Student: The target is bacterial gluconokinase: MTPDPAHPIVILMGVSGAGKTTVGRALAERTGWAFIDADDVHPPENVAKMARGEPLTDADREPWLRALAALIDAHRARGGALVLACSALRARYRDLLRRPEVRFVFLEGDRETIRERLEARTGHYMKAGLLKSQFEALERPRHALVLDVRRSVPELVEAVVRYLENQPEDR

The starting nanobody, numbered sequentially along its chain, is: QVQLQESGGGLVQPGGSLRLSCAASGSKSSISYWGWYRQPPGKQREWVATIFAGGSINYADSVKGRFAISRDNAKNTVYLQMNDLKPEDTAVYYCNALEGPWLSWGQGTQVTVSS

Tutor: Every structure and binding outcome here comes from computation, not measurement.

Student: Is S30V predicted to make this nanobody a better binder?

Tutor: Yes, it is, and this variant becomes the reference. Position 30 is in CDR1, where serine and valine alike only graze the target's P44, so the local contact doesn't explain the gain. Elsewhere, the binder's Y33 picks up the target's I36 and its W47 picks up the target's W33, while its L103 loses the target's A70. A small shift in how the binder sits may be responsible.

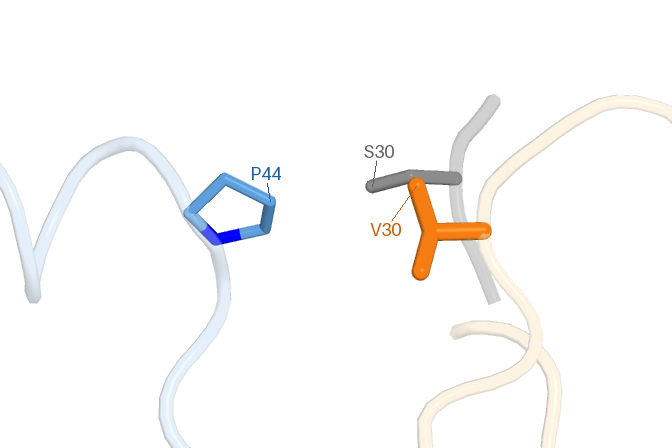
S30V near the target's P44, with the old side chain in gray, the new one in orange and target residues in blue. Throughout, dashed lines are the polar contacts of just the one model drawn; a bond that most other predictions lack is treated as absent in the text.

Student: Do Y33L and L103Y together cost us anything in predicted binding?

Tutor: Yes, a great deal, so the reference stays. In the reference, Y33 in CDR1 rests against the target's I36 and L71, and L103 in CDR3 against its A74. The variant has no reliable placement on the target, so its contacts can't be read. Shrinking one side chain and enlarging the other could spoil the fit to this hydrophobic surface, but this variant can't separate the two effects.

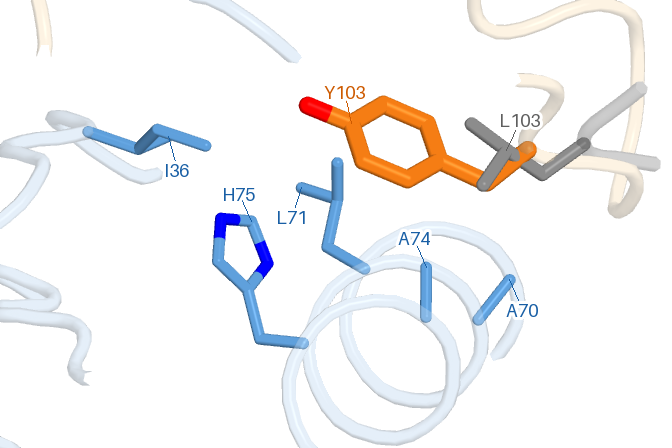
L103Y with the target's I36, A70, L71, A74 and H75.

Student: Does the N58F variant lose predicted affinity?

Tutor: Yes, it loses a lot and is dropped. N58 in CDR2 forms a hydrogen bond with the target's R25. Phenylalanine's side chain is bulkier and cannot make that bond, and the modelled complex becomes uncertain. I infer that this spot suits a compact polar group.

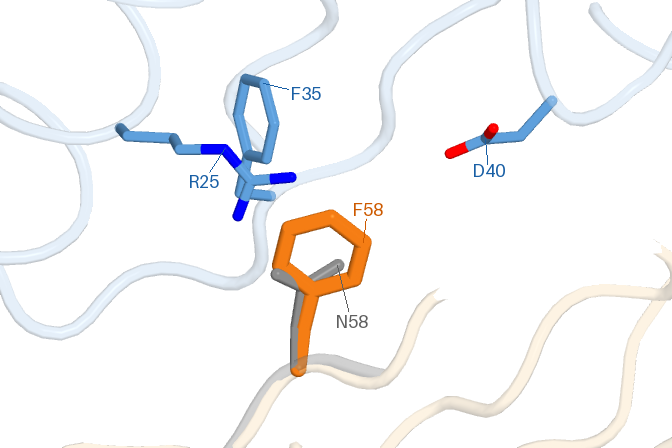
N58F, laid onto the earlier design's pose, with the target's R25, F35 and D40.

Student: I'm deciding whether to order the variant with Y33D and F52W. Is it expected to bind better or worse than the reference?

Tutor: Much worse, so we keep the reference. The binder's Y33 covers the target's I36 and L71, while F52 in CDR2 lies against the target's I36 and D40. No dependable pose emerges for the variant. Aspartate would bring a charge to a hydrophobic patch, and tryptophan may crowd the space phenylalanine fills. Either or both could be the cause.

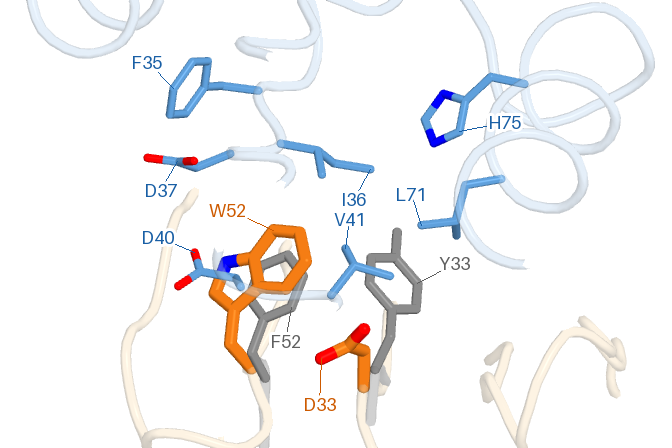
F52W and Y33D, laid onto the earlier design's pose, with the target's F35, I36, D37, D40, V41, L71 and H75.

Student: Describe the change in predicted affinity resulting from S56R.

Tutor: Predicted affinity rises, and the new reference carries both S30V and S56R. Serine at this CDR2 position makes a hydrogen bond to the target's D40. Arginine lays its longer side chain against D40 and forms a salt bridge with it. Its positive charge also comes close to the target's R25, but the attraction apparently outweighs that repulsion.

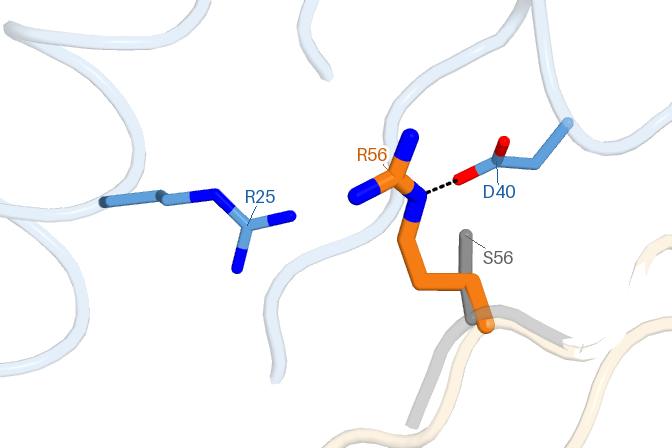
S56R with the target's R25 and D40.

Student: Indicate whether L103Y alone raises, lowers or preserves predicted binding.

Tutor: It lowers it sharply and isn't kept. In the current reference, the binder's L103 touches L71 and A74 on a target helix. Tyrosine keeps A74 and reaches A70 and D73, but gives up L71. The binder's N58 also loses a hydrogen bond to the backbone of the target's F35. The ring seems too large to settle where leucine does, and may nudge the whole binder. This substitution could therefore account for the earlier loss with Y33L, though that doesn't show Y33L is harmless.

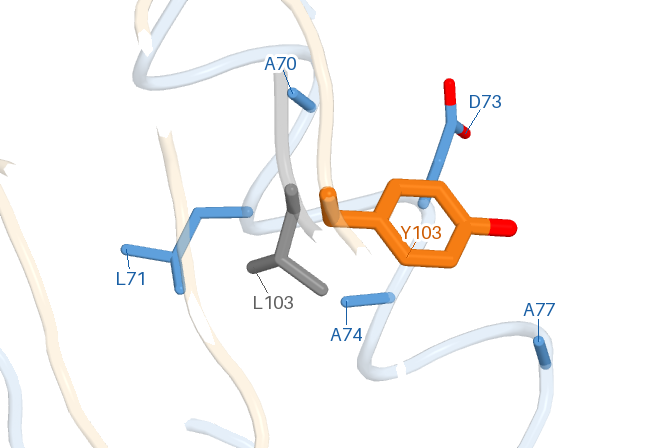
L103Y with the target's A70, L71, D73, A74 and A77.

Student: Would F52Y with R56H make this a better binder in the model?

Tutor: No, a far worse one, and neither is carried forward. The binder's F52 now contacts the target's I36, D40 and V41, whereas tyrosine retains only D40. Histidine at 56 still touches D40, but offers a hydrogen bond in place of the salt bridge. Hydrophobic contact and charge pairing disappear together, so I can't say how the loss divides between them.

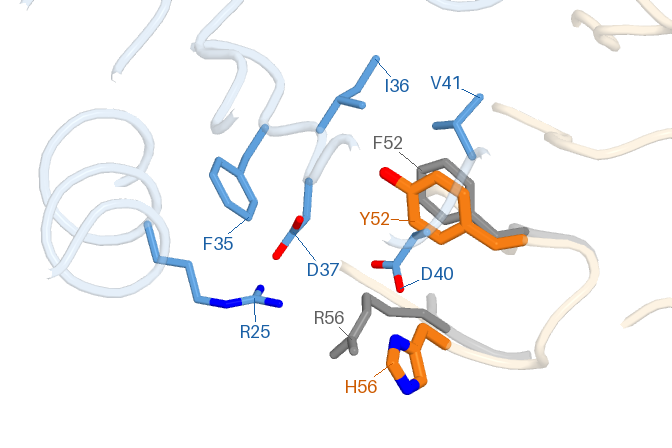
F52Y and R56H with the target's R25, F35, I36, D37, D40 and V41.

Student: Is R56N expected to cost us any binding?

Tutor: Yes, predicted binding falls, so arginine stays. Asparagine touches the target's D40 and hydrogen-bonds to it, and being neutral it removes the repulsion with the target's R25. But it cannot form a salt bridge. Since serine also makes a hydrogen bond here and also trails arginine, the charge pair looks like the valuable part.

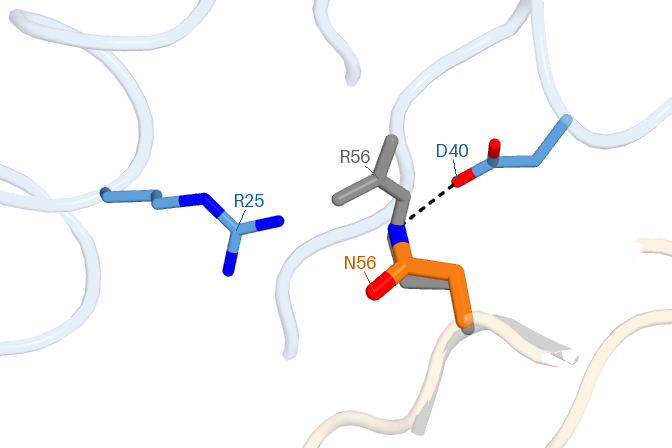
R56N with the target's R25 and D40.

Student: Does the L98N variant lose affinity in the prediction?

Tutor: Yes, heavily, and the reference is unchanged. L98 in CDR3 sits against the target's A67 and L71. With asparagine, the binder can't be placed with any certainty. The two side chains are similar in size, so polarity is the likelier problem: an amide would give up its bonds to water and find no partner on those hydrophobic side chains.

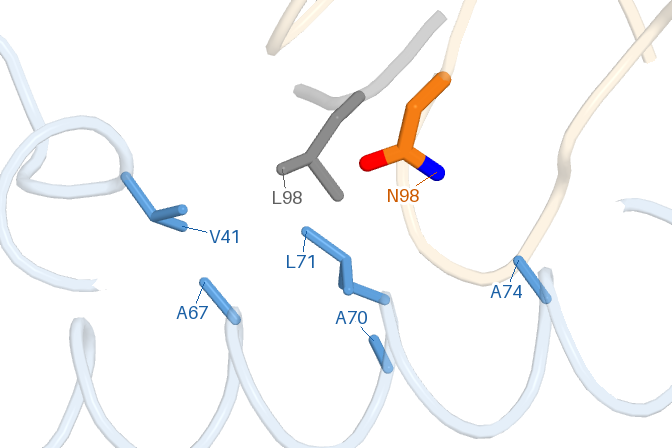
L98N with the target's V41, A67, A70, L71 and A74.

Student: Suppose I'm considering ordering R56Y. Is its predicted binding better or worse than the reference's?

Tutor: Far worse, so it is set aside. Tyrosine abandons the target's D40 and leans on its R25 instead, and the binder's N58 loses its hydrogen bonds to R25 and the F35 backbone. Some changes look helpful: the binder's E46 gains a backbone hydrogen bond with the target's R78, its L103 reaches the target's A70, and its D61 moves away from the target's like-charged E29. These apparently don't make up for disrupting the polar contacts of CDR2.

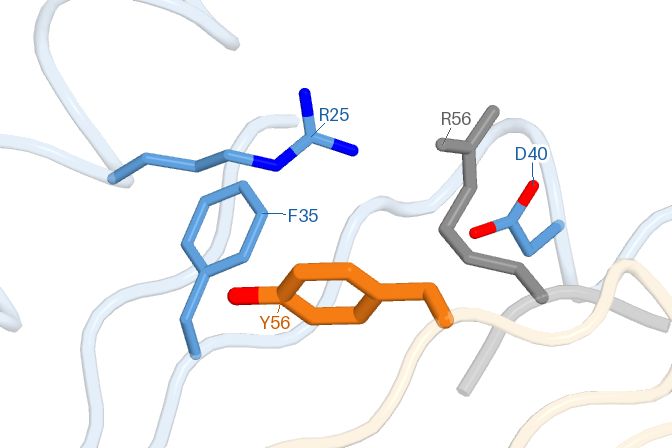
R56Y with the target's R25, F35 and D40.

Student: How does predicted affinity change with G100P?

Tutor: It falls steeply, and glycine is retained. G100 in CDR3 only brushes the target's A67, and proline makes similarly faint contact with the target's V41, P63 and A67. Again the binder's L103 reaches the target's A70 and its D61 leaves the target's E29. These contacts don't explain the loss. Possibly the loop needs a backbone shape that glycine allows and proline's ring forbids.

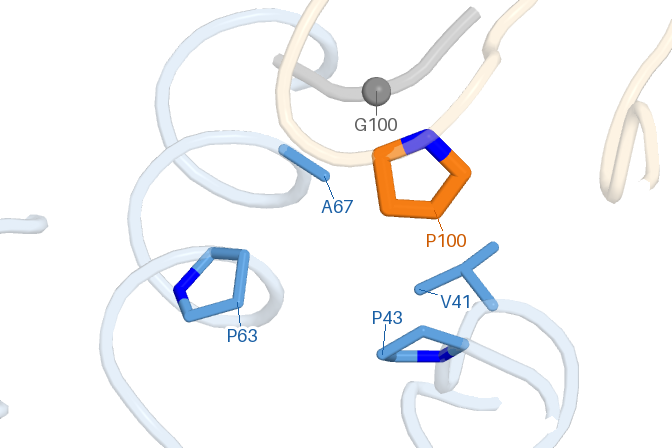
G100P with the target's V41, P43, P63 and A67.

Student: Does R56G raise, lower or preserve computed binding?

Tutor: It lowers it greatly, so R56 remains. Glycine has no side chain to pair with the target's D40, and the variant yields no trustworthy pose. Added backbone flexibility may contribute too. The single substitutions here suggest an order: a salt bridge to D40 is best, a hydrogen bond comes next, and leaving D40 unpartnered is worst.

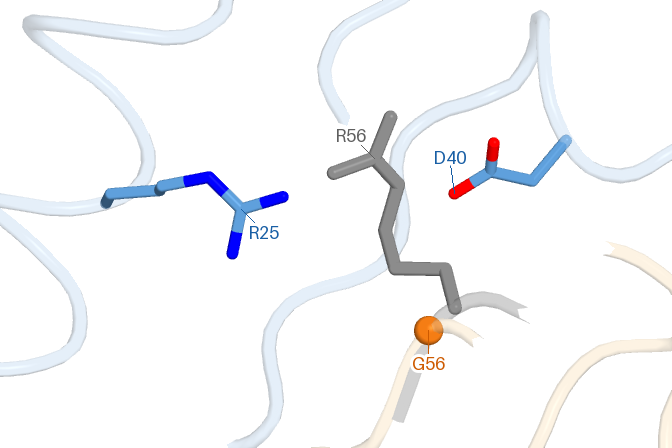
R56G with the target's R25 and D40.

Student: Are F52H and P101W together predicted to give a better binder?

Tutor: No, a much worse one, and we keep neither. In the reference, the binder's F52 meets the target's I36, D40 and V41, and P101 in CDR3 touches the target's R66. The variant's position on the target is too uncertain to interpret. Histidine is more polar than phenylalanine, and tryptophan is much bulkier than proline, so both are plausible causes.

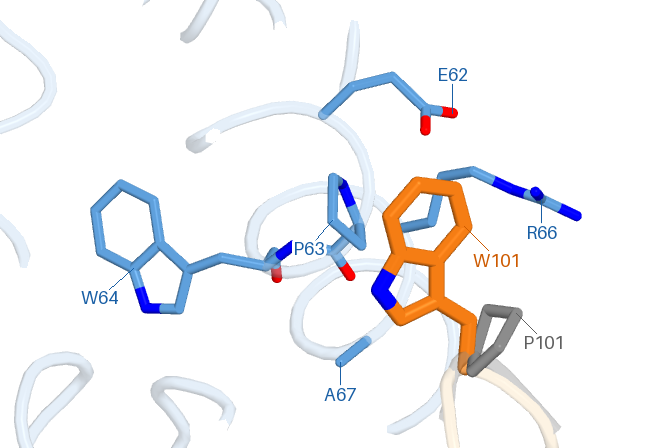
P101W, laid onto the earlier design's pose, with the target's E62, P63, W64, R66 and A67.

Student: Do P101A and L103V together cost us any predicted binding?

Tutor: No, predicted binding improves, and this becomes the reference. Alanine at 101 keeps proline's contact with the target's R66. Valine at 103 keeps the target's L71 and A74 and adds its A70. That addition is a weak explanation by itself, because A70 is also contacted in much poorer variants. A less constrained loop with a shorter hydrophobic side chain may sit more comfortably on the helix, but neither substitution can be credited alone.

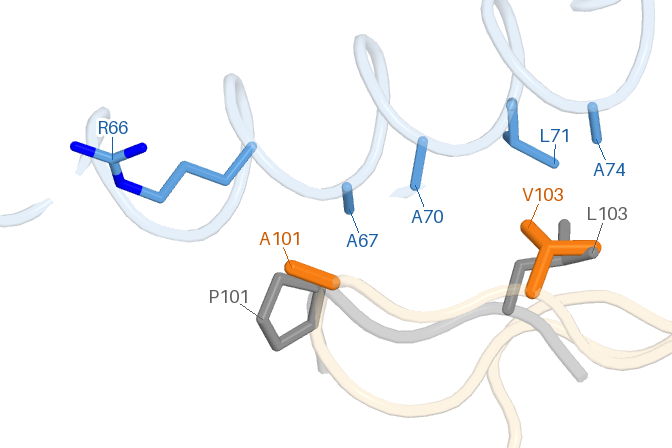
L103V and P101A with the target's R66, A67, A70, L71 and A74.

Student: Is the Y33R variant predicted to lose affinity?

Tutor: Yes, by a wide margin, so tyrosine stays. Arginine touches the same target residues, I36 and L71, so the contacts alone don't account for the drop. I suspect that a flexible, charged side chain covers this hydrophobic patch less well than an aromatic ring. The losses in the variants carrying leucine or aspartate here fit a preference for the ring, though each includes another substitution.

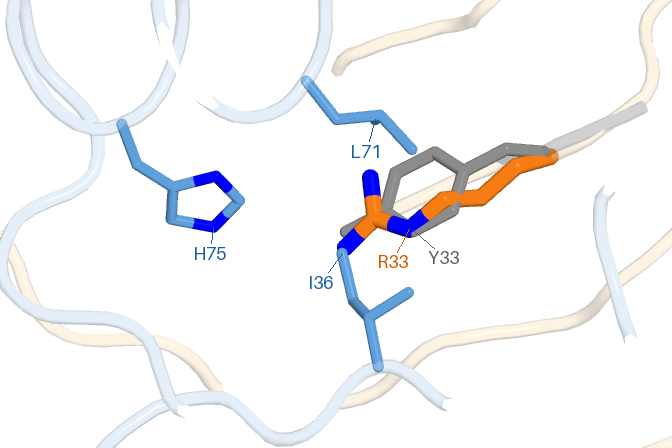
Y33R with the target's I36, L71 and H75.

Student: Which design is best overall?

Tutor: The one carrying S30V, S56R, P101A and L103V. It is predicted to bind far better than the start, and its interface is modelled with confidence.

Its sequence is: QVQLQESGGGLVQPGGSLRLSCAASGSKSVISYWGWYRQPPGKQREWVATIFAGGRINYADSVKGRFAISRDNAKNTVYLQMNDLKPEDTAVYYCNALEGAWVSWGQGTQVTVSS

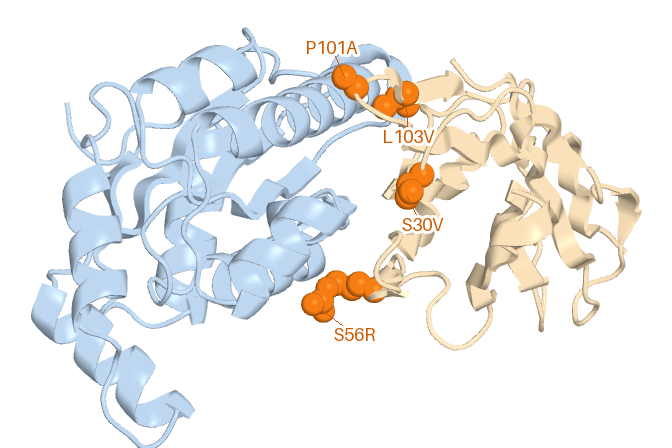
The whole final complex, with the target in pale blue, the binder in pale orange and the side chains that differ from the start as orange spheres.

Student: What does this target want from a binder?

Tutor: The predictions favor hydrophobic cover for the target's I36, V41 and the helix face from A67 to A74. The binder supplies it with aromatic Y33 and F52 and aliphatic L98 and V103, although F52 is only ever changed alongside another residue. Next to that patch, they favor arginine at binder position 56 to pair with the target's D40, and asparagine at 58 to hydrogen-bond with the target's R25 and F35 backbone.

The binder's framework residues Y37, R45, W47 and W105 extend the interface over the target's W33, A34, H75, R78 and G79, but are never varied. V30 and A101 belong to the favored design for less clear reasons.

The predictions argue against charge at binder position 33, a polar side chain at 98, proline at 100, bulky rings at 56, 58 or 103, and any change that gives up the salt bridge to the target's D40.